# Side-chain swaps in a minibinder against an Oceanithermus cupin

The target was a Cupin 2 conserved barrel domain protein from Oceanithermus, possibly a single domain of it. Its site consisted of strands bearing small hydrophobic residues among charged ones, bordered by loops with acidic side chains.

Target sequence: MKRKDLEGSPHGELFPGARAAAFGGRQTMLNHVVLDHGVTVPEHSHPEEQITYVLSGRLAFQIEDEVCEVAAGEAVWIPGGATHAVRALEPSVVLDVFSPVRPDLLERFGG

Starting minibinder, 87 residues: GIPLDPEAWRRDPRALLRDFKRQQREAARRGKGERAARLLYFTFFTARLELKDAAPPEQLPEIDRVREELAREYRKGLAEVKAREAR

In silico complex, binder last:
């Protein structure tokens, strides 16, 4: 059995204004991310499929050619390889779910 | 960076749409690609959300119409960029 108090874990800097703590299984992982108001994650991509669930706050996503607003209690799907950008419209906390696991994030935040 | 004028947009939400269209035409004239088009649209999409957050209720219908027109103008401009890059 593997258990972690993810919310209560020390969070490392994912990048300025955003902090993360991670928890991984064999095929899937969670990344718990806390974002300050106005943080913008510029356009990027990764091969791992992502679902982002918003625990609190409100974010704007651009995924490929589409945009949406995602608020607490909502989720958004980012296909593997899809180009995406994110902006925190207010202080926000999200869970990023990846499949397969992202070894780089687990190494940095999986403690 | 992308010029923003939130004070003008609070006074006239349709100015946000006019500024987007002007900057989209300017980017096209400079030969900017899809990444620039997406960044410009995302910037104005989020600016409109911030405008809506601060707006009195009577402005909300106009701000919602701006959202619809912004999306339409973006799709037209993006299609033109894609057609140019495919040539």
């Amino acid at each position: 059995m593997k258990r972690k108090d993810l919310e209560g874990s020390p969070h490392g800097e994912l990048f300025p204004g955003a902090r993360a703590a991670a928890f991984g299984g064999r095929q899937t992982m969670l990344n718990h991310v806390v974002l300050d108001h106005g943080v913008t994650v510029p356009e990027h991509s990764h091969p791992e499929e992502q679902i982002t669930y918003v625990l609190s706050g409100r974010l704007a996503f651009q995924i490929e050619d589409e945009v949406c607003e995602v608020a607490a209690g909502e989720a958004v799907w980012i296909p593997g390889g899809a180009t995406h950008a994110v902006r925190a419209l207010e202080p926000s906390v999200v869970l990023d779910v990846f499949s397969p696991v992202r070894p780089d994030l687990l190494e940095r935040f999986g403690g | 960076g992308i010029p923003l004028d939130p004070e003008a947009w609070r006074r006239d939400p349709r100015a946000l749409l006019r500024d987007f269209k002007r900057q989209q035409r300017e980017a096209a004239r400079r030969g900017k690609g899809e990444r620039a088009a997406r960044l410009l649209y995302f910037t104005f999409f989020t600016a409109r959300l911030e405008l809506k957050d601060a707006a009195p209720p009577e402005q909300l219908p106009e701000i919602d119409r701006v959202r619809e027109e912004l999306a339409r103008e973006y799709r037209k401009g993006l299609a033109e960029v894609k057609a140019r890059e495919a040539r």

Binder helix 3 laid Tyr41, Phe42, Phe45, Thr46 and Leu49 across the strands. Its Arg35 and Arg38 paired with target Glu43, while its Glu50 and Asp53 paired with target Arg87 and Arg58, respectively. From helix 4, Leu78 and Lys82 reached target Asp65.

All structures and outcomes here were computed, and none was measured in an experiment. Each variant was made from, and compared with, the best design so far, called the working design.

## Glu80Ala

The Glu80Ala variant was predicted to keep the affinity of the starting design. Neither glutamate nor alanine at this helix 4 position made steady contact with the target, so the lost charge apparently mattered little. The swap was not kept.

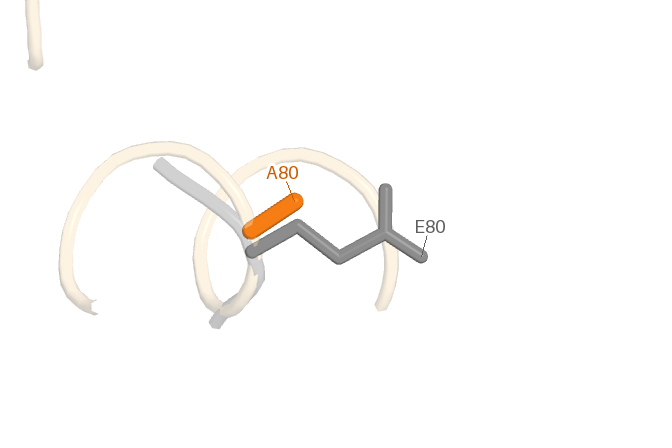
Glu80Ala, with the old side chain gray and the new one orange; target residues, blue in close-ups, are too distant to appear. Only one of the repeated predictions is pictured each time, with dashes for its possible hydrogen bonds; only those that persist from model to model count as bonds in the text.

## Arg38Met/Lys82Glu

Against the target, the Arg38Met/Lys82Glu variant performed far worse than the working design in the prediction. Binder Arg38 had formed a salt bridge with target Glu43 and both packed against and made a backbone hydrogen bond with target Gln62. Binder Lys82 had paired with target Asp65. The variant could not be placed reliably on the target and was dropped. Removing two positive charges and adding a negative one probably suited the acidic loops poorly, although the blame could not be divided between the swaps.

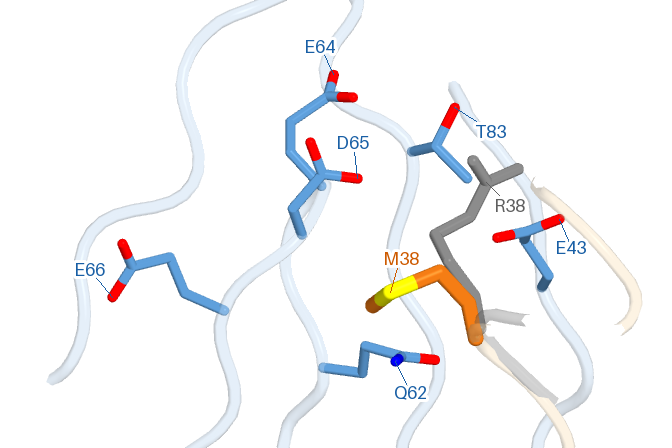
Arg38Met laid onto the earlier design's pose, near target Glu43, Gln62, Glu64 and Asp65.

## Arg35Asn/Leu78Glu

When introduced into this binder, Arg35Asn/Leu78Glu severely impaired predicted binding. Binder Arg35 had held target Glu43 through a salt bridge, packing and a hydrogen bond to its backbone, while binder Leu78 had rested on target Asp65. No trustworthy bound arrangement emerged afterward. Asparagine is short and neutral, and glutamate would put one acid beside another, so either swap could have contributed. Both were discarded.

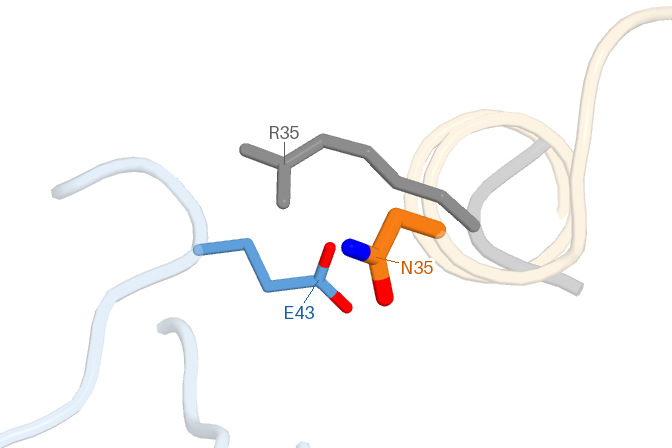
Arg35Asn beside target Glu43.

## Tyr74Phe

Judged against the working design, the Tyr74Phe variant's modelled hold on the target was firmer. On binder helix 4, tyrosine had only grazed target Gln62 and Asp65, whereas phenylalanine packed against Asp65. Binder Glu34 also ceased to sit close to that like-charged residue. Better seating of the ring and less repulsion may both have helped. This variant became the working design.

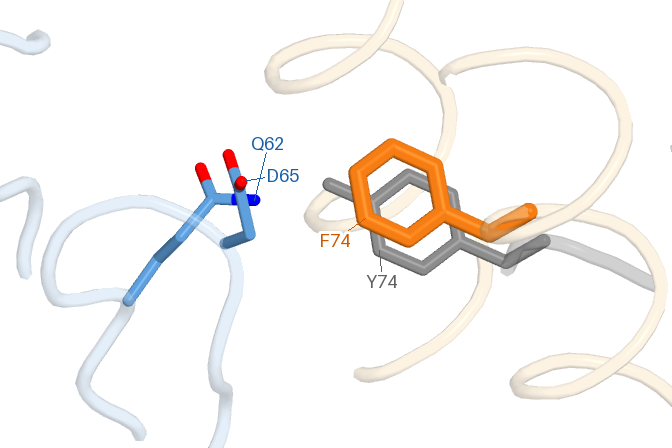
Tyr74Phe with target Gln62 and Asp65.

## Arg25Ala

The binder with Arg25Ala was a predicted hit comparable to the working design. Position 25 lay on helix 2 and had no lasting target contact with either side chain, which probably explained why its charge was dispensable. Arginine stayed.

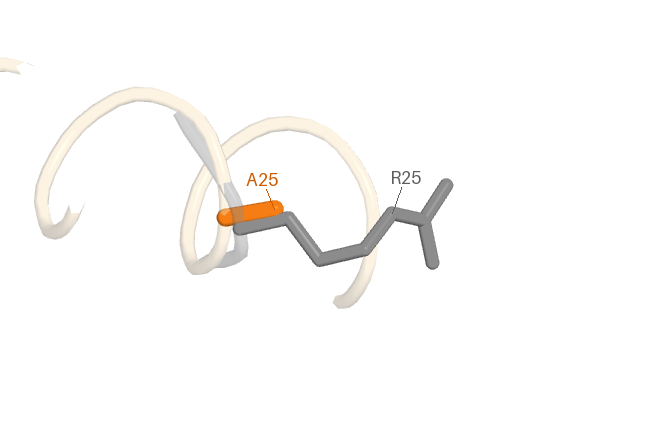
Arg25Ala, with no target residue near enough to draw.

## Leu49Arg

The Leu49Arg variant was predicted to lose affinity for the target. Leucine on helix 3 had lain against target Glu69 and Leu89. Arginine kept the Glu69 contact and added a salt bridge to it, but lost Leu89 and came close to the positive target Arg58. Binder Arg48 and Phe45 also gained contacts with target Glu69, while binder Glu34 again approached target Asp65. The like charges and lost hydrophobic contact seemingly outweighed the new pairings, and leucine was retained.

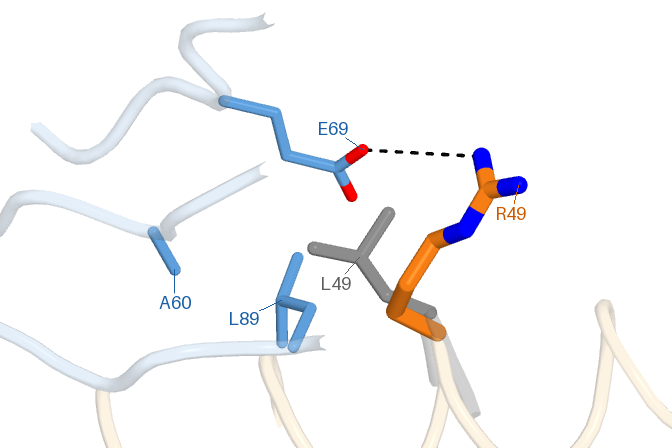
Leu49Arg among target Ala60, Glu69 and Leu89.

## Phe42Trp

In the modelling, the Phe42Trp variant performed far worse against the target than the working design. Binder Phe42 had occupied the middle of the site, touching target Ala60, Phe61 and Gln62 on one strand and Ala85, Val86 and Arg87 on another. With tryptophan, the binder's position became uncertain. The larger ring probably did not fit a space that phenylalanine already filled, and the swap was rejected.

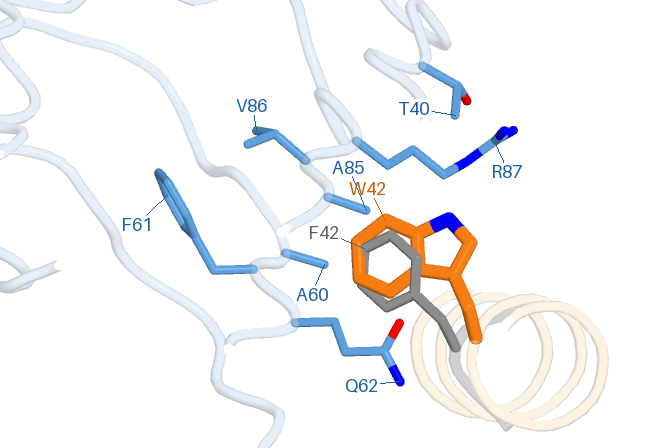
Phe42Trp with target Ala60, Phe61, Gln62, Ala85, Val86 and Arg87.

## Thr46Val

Introducing Thr46Val improved predicted binding to the target. Both side chains at this helix 3 position leaned on target Arg87, so the contacts alone did not explain the gain. Valine has a methyl where threonine has a hydroxyl, which may better suit the hydrocarbon stretch of an arginine. The swap joined Tyr74Phe in the working design.

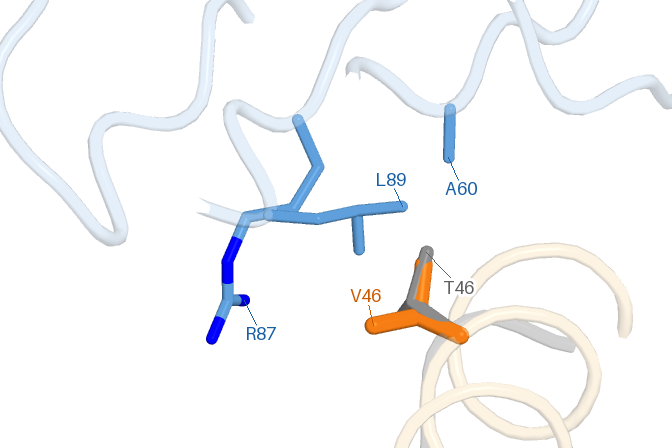
Thr46Val near target Ala60, Arg87 and Leu89.

## Phe74Tyr/Leu78Ile

Compared with the working design, the Phe74Tyr/Leu78Ile variant's computed hold was neither firmer nor looser. The restored binder tyrosine packed against target Asp65 and hydrogen-bonded to it, while isoleucine only brushed that residue, where leucine had packed. Phenylalanine's earlier advantage was not apparent here, perhaps because the swaps offset each other or the surroundings had changed. Neither was carried forward.

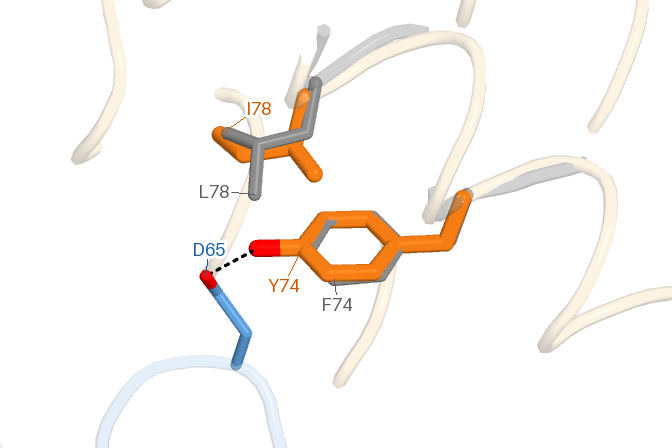
Phe74Tyr/Leu78Ile beside target Asp65.

## Lys82Arg

With Lys82Arg, the binder was expected to be about as strong a hit as the working design. Binder Lys82 had paired with target Asp65 at the start but had no steady contact by this stage. Arginine restored the salt bridge without evident benefit, suggesting that this pairing contributed little. Lysine remained.

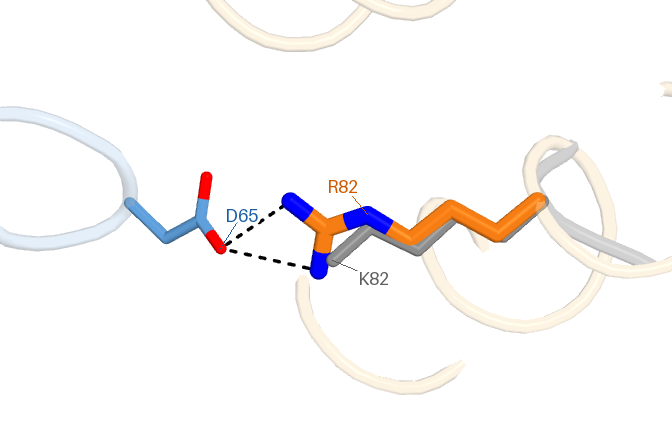
Lys82Arg next to target Asp65.

## Tyr41Gly/Phe45Tyr

The Tyr41Gly/Phe45Tyr variant was expected to lose affinity for the target. Glycine gave up binder Tyr41's contact with target Val67. Binder Tyr45 preserved the packing against target Ala60, Val67 and Cys68 and added a hydrogen bond to the backbone of target Glu69. Meanwhile, binder Phe74 came off target Asp65 and binder Glu34 drew near it. Replacing a ring with helix-weakening glycine was a plausible cause, but neither swap was tried alone. The pair was dropped.

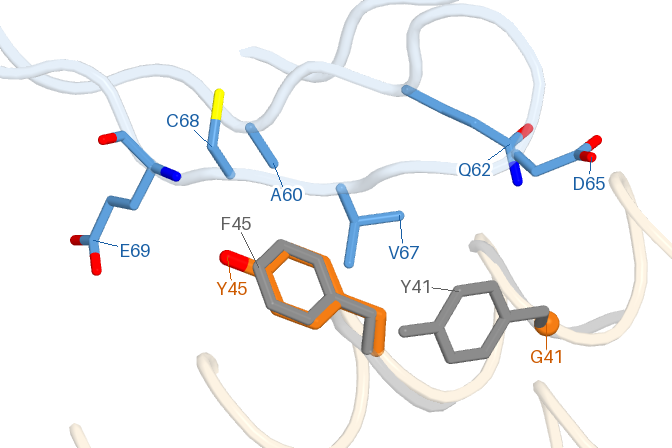
Tyr41Gly/Phe45Tyr with target Ala60, Val67, Cys68 and Glu69.

## Leu60Lys

Against the target, the Leu60Lys variant was computed to perform on par with the working design. This helix 4 position did not engage the target before or after, so the added charge apparently had no partner there. The swap was not adopted.

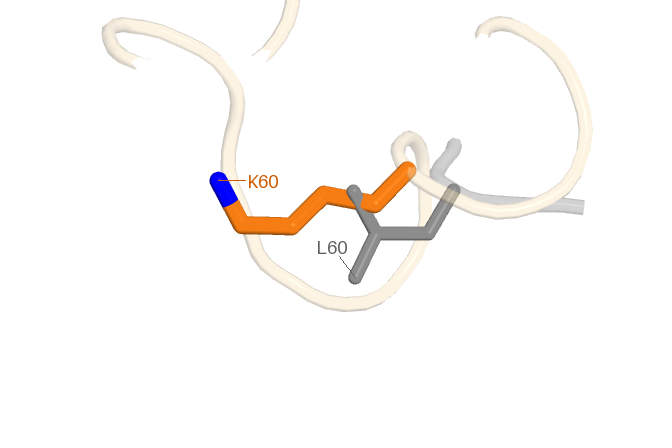
Leu60Lys, with no target residue in drawing range.

## Arg67Lys

In this binder, Arg67Lys had no appreciable effect on predicted binding. The swap preserved a positive charge on helix 4, and neither side chain touched the target consistently. The working design stayed as it was.

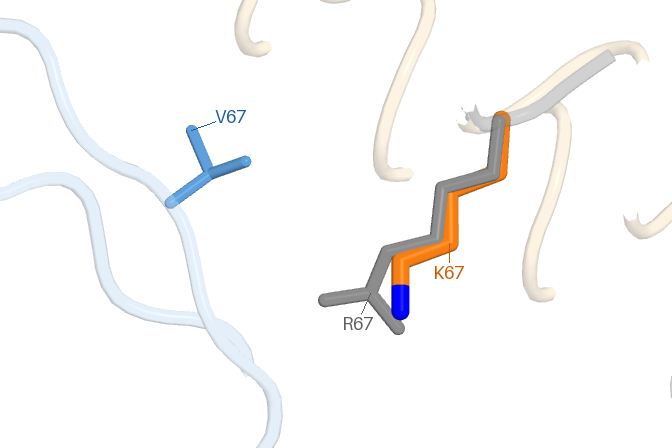
Binder Arg67Lys with the target's Val67.

## Arg35Leu

Judged against the working design, the Arg35Leu variant's predicted hold was looser. Leucine still rested against target Glu43 but could supply neither the salt bridge nor the hydrogen bond to its backbone. Binder Arg38 also lost its packing against target Gln62. Hydrophobic contact alone seemed insufficient beside this acidic loop, and arginine was kept.

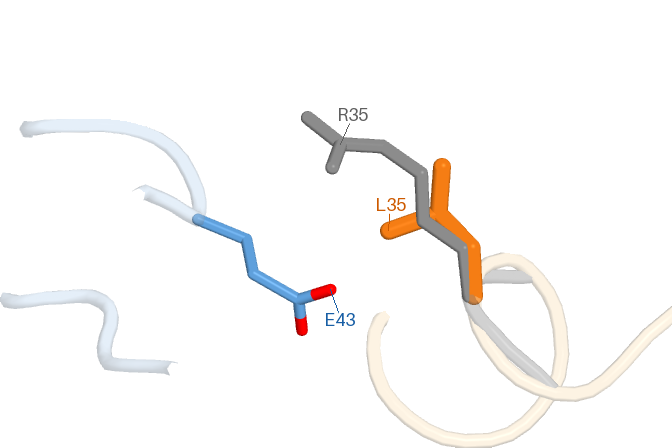
Arg35Leu beside target Glu43.

## Arg38Gln

The binder with Arg38Gln was a far weaker predicted hit than the working design. Glutamine retained the backbone hydrogen bond with target Gln62 but lost the packing there and the salt bridge to target Glu43. Binder Arg35 also lost its hydrogen bond to the backbone of Glu43. This single swap suggested that Arg38's charge and reach supported several interactions at once, consistent with the earlier Arg38Met/Lys82Glu result. It was discarded.

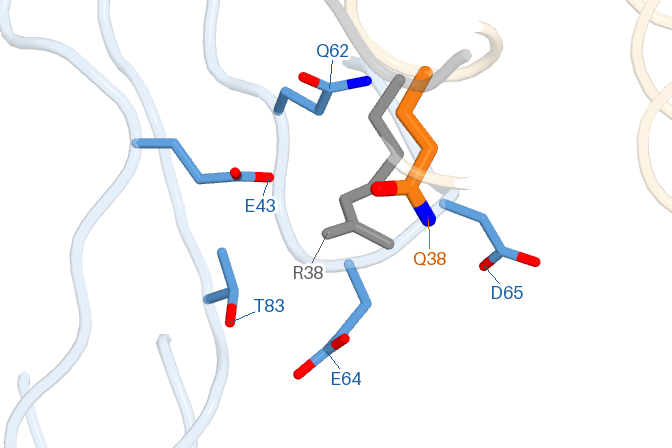
Arg38Gln among target Glu43, Gln62, Glu64 and Asp65.

## Val46Thr/Leu78Met

The Val46Thr/Leu78Met variant was predicted to keep the affinity of the working design. Threonine still leaned on target Arg87, methionine took over leucine's contact with target Asp65, and binder Arg38 gained a salt bridge to Asp65. Since valine had earlier outperformed threonine, methionine may have compensated for the reversal, though it was never tried alone. Neither swap was kept.

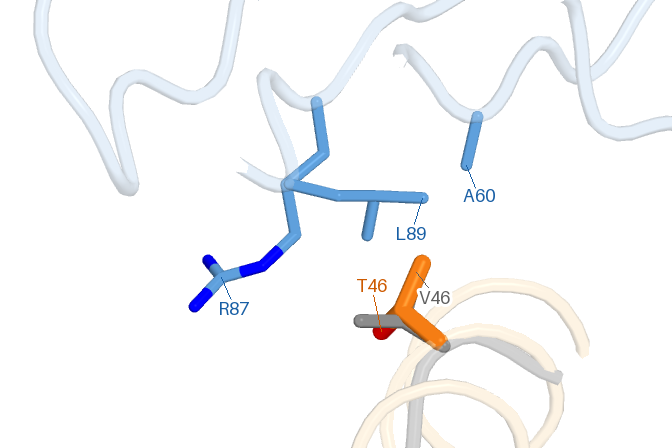
Val46Thr near target Ala60, Arg87 and Leu89.

## Arg35Lys

The Arg35Lys variant performed on par with the working design in the prediction. Lysine only skimmed target Glu43, without arginine's salt bridge or hydrogen bond, so the direct contacts did not account for the tolerance. Given the loss with leucine, a positive charge near this loop may have mattered more than exact geometry. Arginine stayed in place.

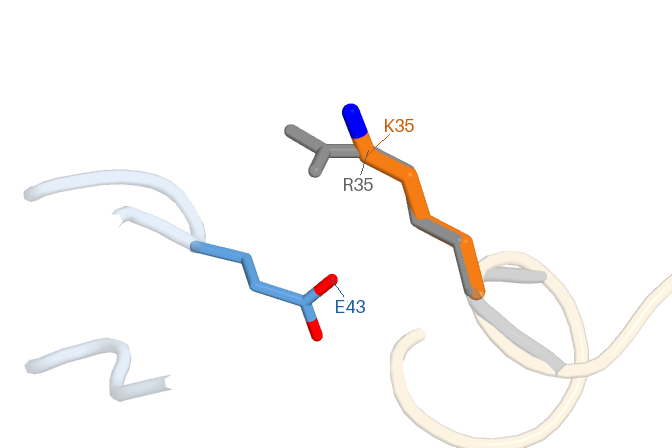
Arg35Lys beside target Glu43.

## Arg48Ala/Leu78Ile

When introduced together, Arg48Ala/Leu78Ile improved predicted binding to the target. Binder position 48 on helix 3 had no steady target contact before or after, and Ile78 touched target Asp65 more lightly than leucine had. Binder Arg38 gained a salt bridge to Asp65, which may have helped, although the same bridge had appeared with Val46Thr/Leu78Met without a net gain. Leu78Ile had also brought no gain alongside Phe74Tyr, and neither swap could be credited alone. Both were carried forward.

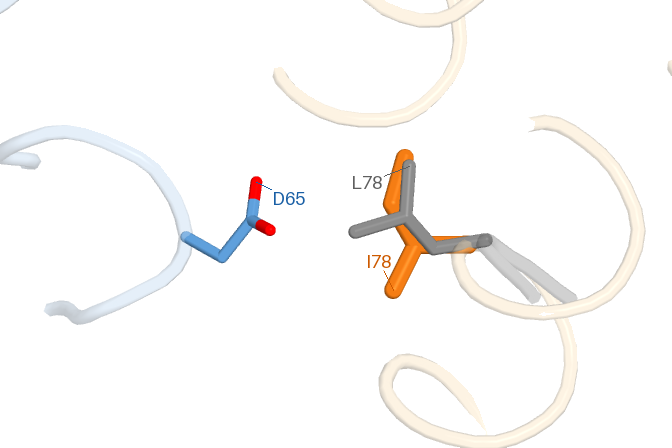
Leu78Ile next to target Asp65.

## The resulting design and what the target favored

The best design overall carried Thr46Val/Arg48Ala/Tyr74Phe/Leu78Ile. Its predicted binding was far better than that of the start, and its interface was modelled with confidence.

Final sequence: GIPLDPEAWRRDPRALLRDFKRQQREAARRGKGERAARLLYFTFFVAALELKDAAPPEQLPEIDRVREELAREFRKGIAEVKAREAR

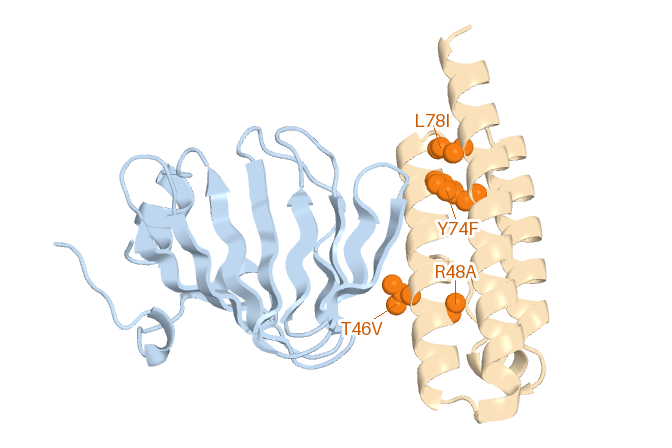
The final complex, with the target pale blue, the binder pale orange and the side chains that differ from the start as orange spheres.

The predictions favored a hydrophobic face on binder helix 3 against the target's strands: phenylalanine at 42, valine at 46, leucine at 49 and, less certainly, the original rings at 41 and 45. Toward the acidic loops, they favored arginine at 38, reaching target Glu43 and Asp65, and either arginine or lysine at 35. Binder Glu50 and Asp53 kept their salt bridges to target Arg87 and Arg58 but were never varied. On helix 4, phenylalanine at 74 helped as a single swap, while position 78 accepted several hydrophobic residues in paired swaps and position 82 accepted lysine or arginine.

The predictions disfavored tryptophan at binder position 42, neutral replacements at 35 or 38, and arginine at 49 beside target Arg58. Glycine at 41 and acids at 78 or 82, near target Asp65, also looked worth avoiding, although that evidence came only from paired swaps.